# Designing an Antibody Fv Against a Tyrocidine Synthase 2 Carrier Domain

The target was the carrier domain of tyrocidine synthase 2 from *Brevibacillus parabrevis*.

Target sequence: APTTELEQKLVAIWEQILGVSPIGIQDHFFTLGGHSLKAIQLISRIQKECQADVPLRVLFEQPTIQALAAYVEGGE

Starting heavy (HC) and light (LC) chains, each numbered sequentially: VH: EVQLVQSGAEVKKPGESLKISCKGSGYTFTDHSIGWVRQMPGKGLEWMGIIIIGDSYTRYSPSFQGQVTISADKSITTAYLQWSSLKASDTAMYYCAREELTENGDVLDLWGQGTLVTVSS VL: DIVMTQTPLSSPVTLGQPASISCRSSQSLLNVNGVSQLSWLQQRPGQPPRLLIYEASNRASGVPDRFSGSGAGTDFTLKISRVEAEDVGVYYCMQNLRIPETFGGGTKVEIK

The predicted pose of the binder on its target:
Amino acid sequence: APTTELEQKLVAIWEQILGVSPIGIQDHFFTLGGHSLKAIQLISRIQKECQADVPLRVLFEQPTIQALAAYVEGGE
Amino acid sequence: EVQLVQSGAEVKKPGESLKISCKGSGYTFTDHSIGWVRQMPGKGLEWMGIIIIGDSYTRYSPSFQGQVTISADKSITTAYLQWSSLKASDTAMYYCAREELTENGDVLDLWGQGTLVTVSS
Amino acid sequence: DIVMTQTPLSSPVTLGQPASISCRSSQSLLNVNGVSQLSWLQQRPGQPPRLLIYEASNRASGVPDRFSGSGAGTDFTLKISRVEAEDVGVYYCMQNLRIPETFGGGTKVEIK
């Protein structure tokens, strides 16, 4: 199934939390100004908006929208 | 001075279209989301949906999916709730609310004054 | 959808006496960060809702300290230590853990 809708949702969430646009799906969260507090906010928002429980470690290990979309799609 | 100001009360007939507004001021509008909440006469609160303002990305409660359209115009810091064809059962008070990020989550911390919509034949 | 159940439906209270409102959720409201995503709202007659408590126990700005929230997971309580005339209204609990966000049925606090 396409992750286009999920990736669009994640872009919207990331841009809101980071205050930066545009964001590409291969951009790194921490390179874009992300840090641990924003990472905490991000995974809470993903849980709410995407109904997916993403452990914080997943973001630190694979800090891109593309990787998170794959995680959410495969692990829900 | 941080506030959400909604458009005025509406009296409509079934079948008419309607677009009500929610204007945010005193904060950076594009940094937040705006949710819409319905309160039918004498009843409790119902979450309708939310828009992430920066990207205009929307999510709807299943009960309201396809029934209303949520949108925003960033240039005038305004969110909208819209019906293409009103029903008498749409008679209610409609609130907009701002979603604020907290350290560990988010919260609807700021509420508009409400827009009363009356749909009667 | 997460079902939110409030009790009592109505709480008539003598001025200056405490009031206590219960809210239970059909699922745990703990988010991935271990924080309960539960809010309490006050709706005075003829007014919009107002945030009182977020994350189960944090008072919103400008909310008097006679309002307190407690609980975690699925069982939550809002307490008003000494009810004042201005506290008359309907109180709602609300979960913001998952979309659709859902509300309790409300508890009417009134002076007897």
């Amino acid at each position: 199934a396409p992750t286009t809708e999920l990736e669009q949702k994640l872009v919207a969430i990331w841009e809101q939390i980071l205050g930066v646009s545009p964001i590409g799906i291969q951009d790194h969260f921490f390179t874009l100004g992300g840090h641990s507090l924003k990472a905490i906010q991000l995974i809470s928002r993903i849980q709410k908006e995407c109904q997916a429980d993403v452990p914080l470690r997943v973001l630190f290990e694979q800090p891109t929208i593309q990787a998170l979309a794959a995680y959410v799609e495969g692990g829900e | 001075e941080v506030q959400l100001v909604q458009s005025g009360a509406e009296v409509k007939k079934p079948g008419e279209s309607l677009k009500i507004s929610c204007k945010g001021s005193g904060y950076t509008f594009t940094d937040h989301s705006i949710g819409w909440v319905r309160q039918m006469p004498g009843k409790g609160l119902e979450w309708m949906g939310i828009i992430i303002i920066g990207d205009s990305y929307t999510r709807y409660s299943p009960s309201f999916q396809g029934q209303v359209t949520i949108s925003a115009d960033k240039s005038i810091t305004t969110a909208y709730l819209q019906w293409s064809s009103l029903k008498a059962s749409d008679t209610a008070m409609y609130y907009c609310a701002r979603e604020e990020l907290t350290e560990n989550g988010d919260v609807l911390d700021l509420w508009g004054q409400g827009t009363l919509v009356t749909v009667s034949s | 959808d997460i079902v939110m159940t409030q009790t009592p439906l109505s709480s008539p209270v003598t001025l200056g006496q405490p009031a206590s409102i219960s809210c239970r959720s059909s699922q745990s409201l703990l988010n991935v960060n271990g924080v309960s995503q539960l809010s309490w709202l006050q709706q005075r007659p003829g007014q919009p809702p107002r945030l009182l408590i977020y994350e189960a126990s944090n008072r919103a700005s400008g909310v008097p300290d006679r309002f307190s929230g407690s609980g975690a997971g699925t069982d939550f309580t809002l307490k008003i230590s000494r009810v004042e005339a201005e506290d008359v209204g309907v109180y709602y609990c609300m979960q913001n853990l998952r979309i659709p966000e859902t509300f309790g049925g409300g508890t009417k606090v009134e002076i007897k």

All structures and effects on binding reported here were computed, not measured.

## HC CDR2 and the surrounding loops

Design 1, HC Ile52Trp + HC Tyr57Phe, was predicted to bind worse than the starting lead. Originally, HC Ile52 lay against target Ala12 and Gln16, and HC Tyr57 against target Lys9. The variant could not be placed reliably, so its contacts offered no explanation.

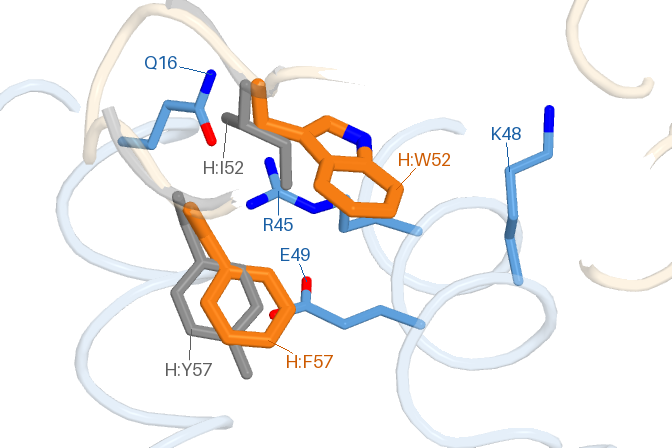
HC Ile52Trp + HC Tyr57Phe (old side chains gray, new orange) near target Gln16, Arg45, Lys48 and Glu49 (blue), with the old binder overlaid on the new pose. Here and below, any dashes link polar atoms that lie close in one sampled model; the description keeps to bonds found in a majority of the models.

With HC Glu99Met + LC Asn31His, design 2, affinity was expected to decrease. The methionine could not replace the glutamate's salt bridges to target Arg45 and Lys48, but the asparagine had also hydrogen-bonded to target Ser44. The new pose was uncertain, and either mutation could have been responsible.

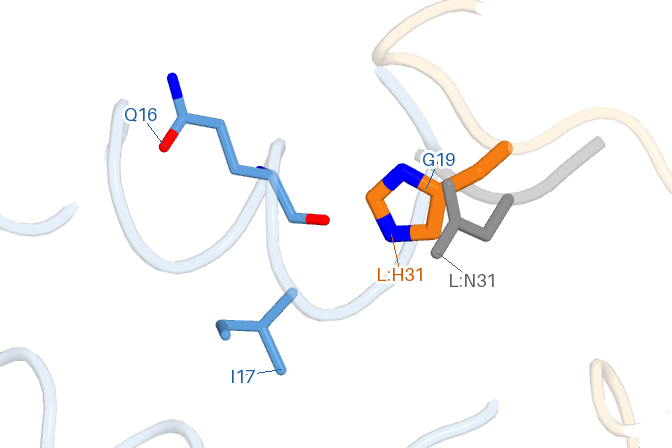
LC Asn31His near target Gln16, Ile17 and Gly19, with the old binder overlaid on the new pose.

HC Gly54Arg, design 3, was neutral for predicted binding. The glycine had no consistent target contact, and the variant's pose was too uncertain to assign the arginine one.

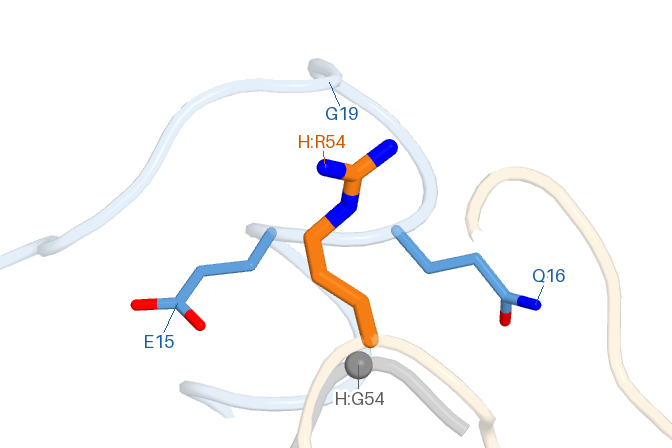
HC Gly54Arg near target Glu15, Gln16 and Gly19.

HC Ile52Trp alone, design 4, appeared detrimental to modelled binding. The indole may have been too bulky for the site beside target Ala12 and Gln16, although no dependable pose confirmed this.

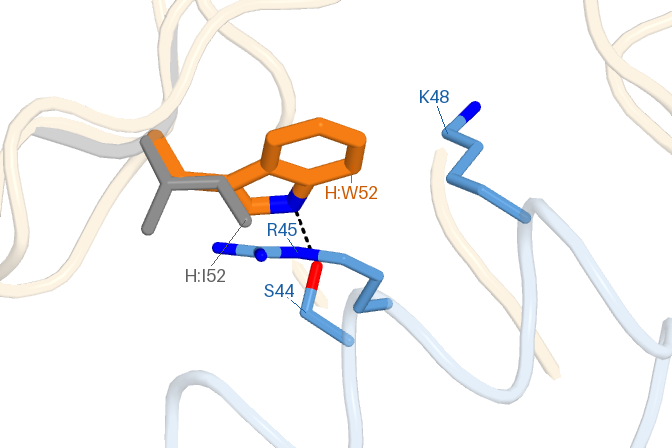
HC Ile52Trp near target Ser44, Arg45 and Lys48, with the old binder overlaid on the new pose.

## The LC loops and the target's charged helices

In design 5, LC Asn31Leu + LC Ile99Trp, predicted engagement of the target waned. Leucine could not reproduce the hydrogen bond to target Ser44, and tryptophan added bulk where isoleucine had met target Lys48 and Glu49. An unreliable pose left the cause open, and the starting design remained the current lead.

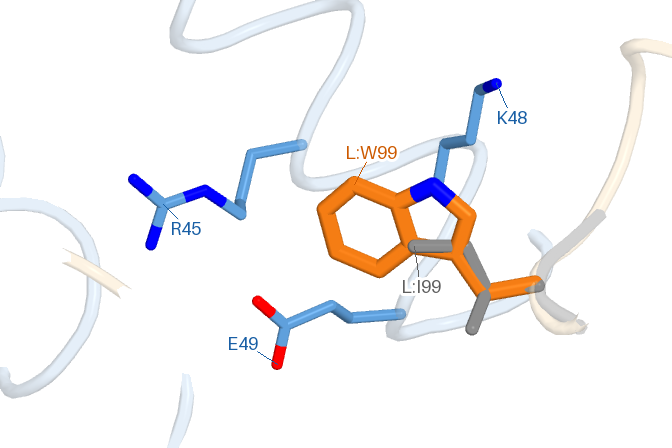
LC Ile99Trp near target Arg45, Lys48 and Glu49, with the old binder overlaid on the new pose.

For design 6, LC Ile99Arg, the result was better predicted binding. Arginine kept the contact with target Lys48 and formed a salt bridge to target Glu49, while LC Asn96 gained a backbone hydrogen bond to that lysine. These gains apparently outweighed repulsion from target Arg45 and Lys48 and lost hydrogen bonds to target Gln16, Ser44 and Gln51. This became the current lead.

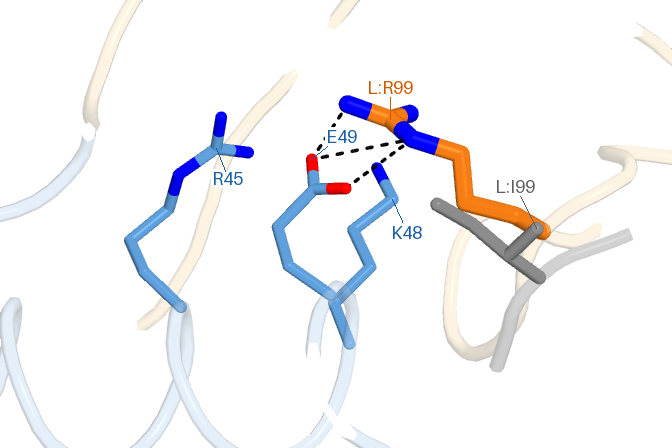
LC Ile99Arg beside target Arg45, Lys48 and Glu49.

Design 7, HC Asp55Arg + LC Asn33Leu, was predicted to bind slightly better than the current lead. At HC position 55, repulsion from target Glu15 gave way to a salt bridge, with the arginine lying along target Val11 and Ala12. LC Leu33 still touched target Ile40 but lost the hydrogen bond to its backbone and the contact with target Ile43. One mutation may have partly offset the other. Both were carried forward.

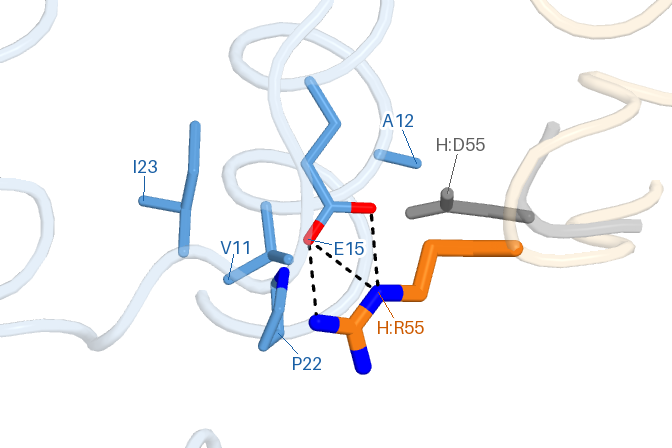
HC Asp55Arg beside target Val11, Ala12 and Glu15.

With LC Glu101Asp, design 8, affinity was expected to stay about the same. The shorter acid still reached target Lys48, preserving the salt bridge. It was not adopted.

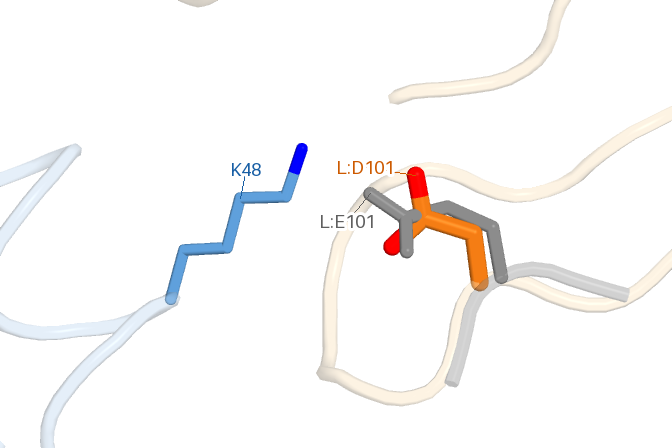
LC Glu101Asp beside target Lys48.

The reversion LC Leu33Asn, design 9, was favorable for predicted binding. Asparagine recovered its hydrogen bond to the target Ile40 backbone and its contact with target Ile43. This new lead differed from design 6 only by HC Asp55Arg, identifying that charge reversal as the useful half of design 7.

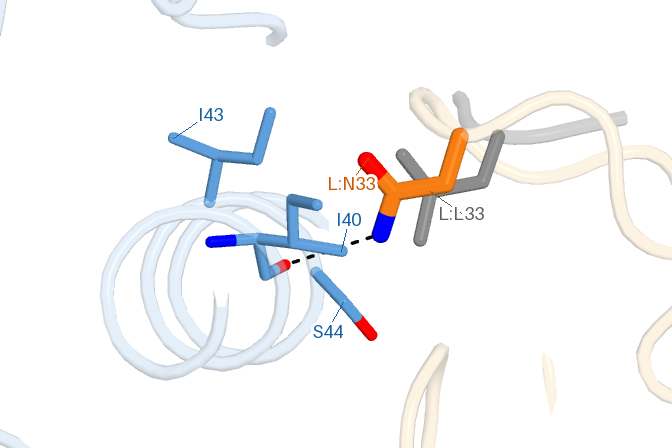
LC Leu33Asn beside target Ile40, Ile43 and Ser44.

LC Glu101Gln, design 10, appeared inconsequential for modelled binding and was not kept. The salt bridge to target Lys48 dwindled to a glancing contact, while LC Asn31 regained its hydrogen bond to target Ser44. The bridge may have been dispensable because HC Glu99 and Asp106 also paired with that lysine.

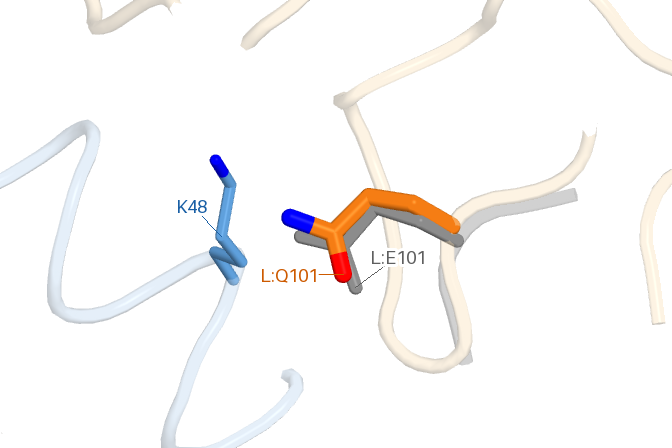
LC Glu101Gln beside target Lys48.

In design 11, the reversion LC Arg99Ile, predicted engagement weakened. Isoleucine still rested against target Lys48, but the salt bridge to target Glu49 and the backbone hydrogen bond from LC Asn96 both disappeared. This mirrored design 6, and the arginine stayed.

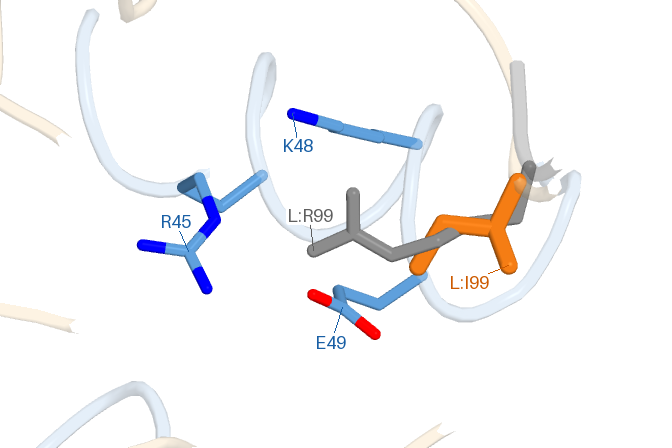
LC Arg99Ile beside target Arg45, Lys48 and Glu49.

## The CDR1 loops and HC CDR3

For design 12, HC Asp31Thr + HC Thr102Tyr, the prediction was about the same binding. HC position 31 only grazed target Gln16 with either residue. The tyrosine lost threonine's backbone hydrogen bond to target Gln41 and scarcely reached the target, so its ring probably added little. Neither mutation was retained.

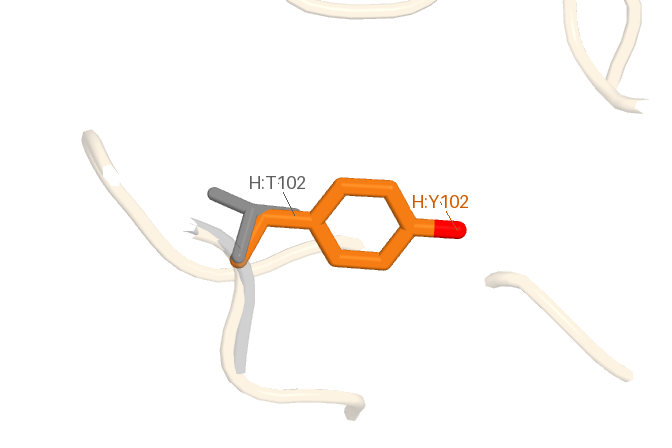
HC Thr102Tyr, with no target residue close enough to be drawn.

Design 13, LC Asn33Phe, was predicted to bind about as well as the current lead and was set aside. Phenylalanine gave up the hydrogen bond but touched both target Ile40 and Ile43. Because the less favorable leucine had reached only the first, covering both isoleucines may have mattered more than the bond itself.

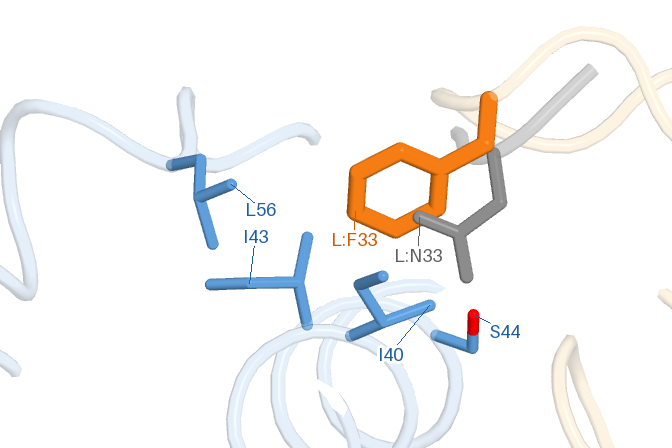
LC Asn33Phe beside target Ile40, Ile43, Ser44 and Leu56.

## HC CDR2 and the CDR3 loops

With HC Tyr57Lys + HC Glu103Val, design 14, affinity was expected to fall. The lysine formed a salt bridge to target Glu5 and touched target Ala12, but tyrosine's contact with target Lys9 was lost, as was that of LC Asn33 with target Ile43. HC position 103 remained marginal to the interface. A new salt bridge thus did not guarantee a gain, although neither mutation could be blamed individually. Both were dropped.

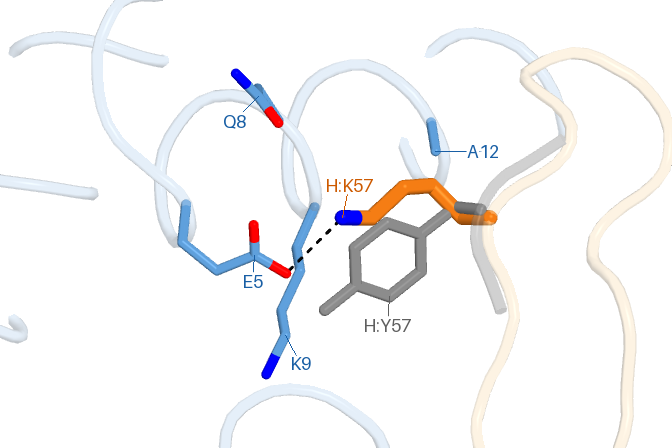
HC Tyr57Lys beside target Glu5, Gln8, Lys9 and Ala12.

HC Ile52Leu + LC Arg99Ile, design 15, was unfavorable for predicted binding and was discarded. Leucine extended the contact from target Ala12 to Ile13 and Gln16, while the LC reversion again removed the salt bridge to target Glu49. Given design 11, the reversion was the likely cause, and the wider packing did not rescue it.

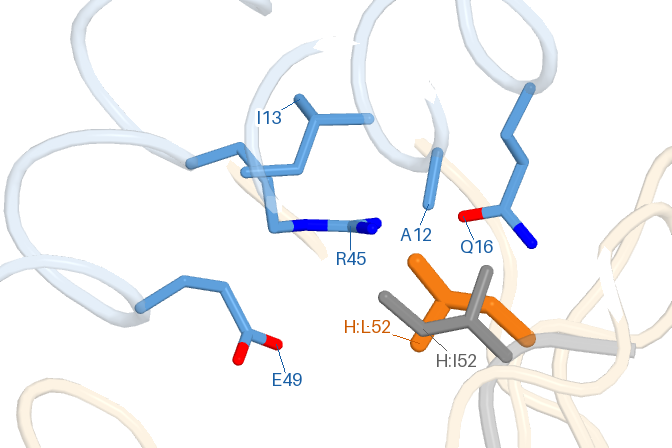
HC Ile52Leu beside target Ala12, Ile13 and Gln16.

HC Tyr57Phe, design 16, appeared immaterial to modelled binding and was not kept. Either ring lay against target Lys9, suggesting that the hydroxyl contributed little. Together with design 4, this pointed to the tryptophan as the liability in design 1.

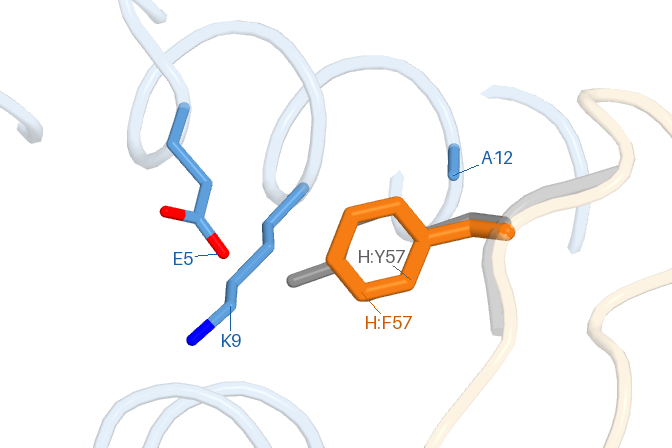
HC Tyr57Phe beside target Glu5, Lys9 and Ala12.

In design 17, HC Ile52Tyr + LC Arg98Leu, predicted engagement strengthened. Where isoleucine had touched only target Ala12, tyrosine also met Ile13, Gln16 and Glu49 and hydrogen-bonded to target Arg45 and Glu49. It thereby spanned two helices, plausibly helped by a hydroxyl that tryptophan and leucine lacked. LC Arg98, paired with target Asp53 at the start, had no stable contact in the current lead, whereas leucine settled against target Gln47 and Gln51. Neither mutation was tested alone, so the credit belonged to the pair, and both were kept.

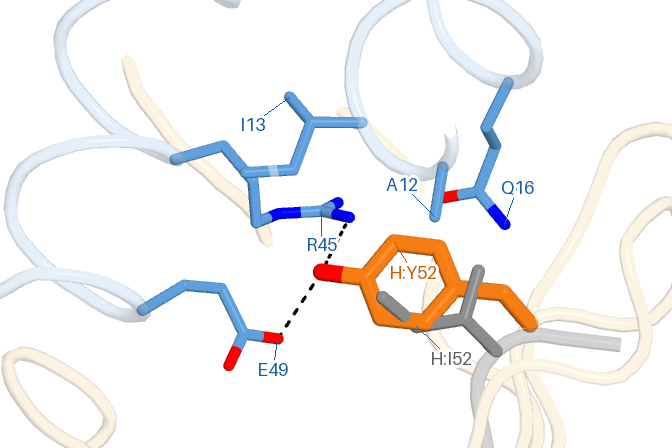
HC Ile52Tyr beside target Ala12, Ile13, Gln16, Arg45 and Glu49.

## The whole interface

Design 17 was the best overall and was predicted to bind far better than the start. It carried HC Ile52Tyr + HC Asp55Arg + LC Arg98Leu + LC Ile99Arg.

Final sequence: VH: EVQLVQSGAEVKKPGESLKISCKGSGYTFTDHSIGWVRQMPGKGLEWMGIIYIGRSYTRYSPSFQGQVTISADKSITTAYLQWSSLKASDTAMYYCAREELTENGDVLDLWGQGTLVTVSS VL: DIVMTQTPLSSPVTLGQPASISCRSSQSLLNVNGVSQLSWLQQRPGQPPRLLIYEASNRASGVPDRFSGSGAGTDFTLKISRVEAEDVGVYYCMQNLLRPETFGGGTKVEIK

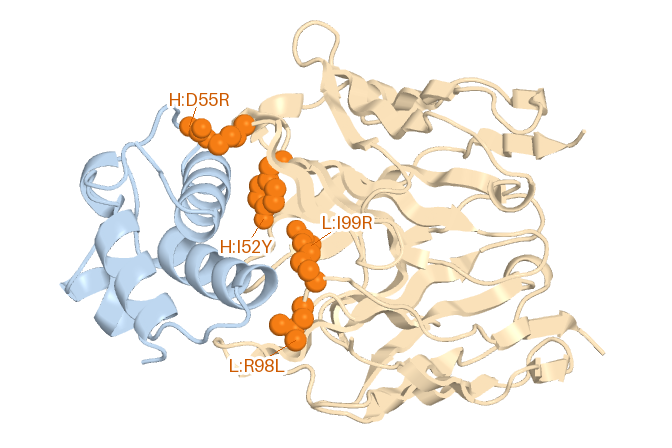
The final complex, with the target pale blue, the binder pale orange and side chains that differ from the start as orange spheres.

The predictions favored a binder that matched the target's charges locally. The best-supported choices were arginine at LC 99, facing target Glu49, and at HC 55, facing target Glu15. Acids at HC 99 and 106 paired with target Arg45 and Lys48, although their individual contributions were not isolated.

Around these charges, the predictions favored tyrosine at HC 52 together with leucine at LC 98. Either tyrosine or phenylalanine served at HC 57, and either asparagine or phenylalanine at LC 33, where both reached target Ile40 and Ile43. LC 101 tolerated a shorter acid or a neutral amide.

The choices to avoid, by these predictions, were tryptophan at HC 52, aspartate at HC 55, leucine at LC 33 and isoleucine at LC 99.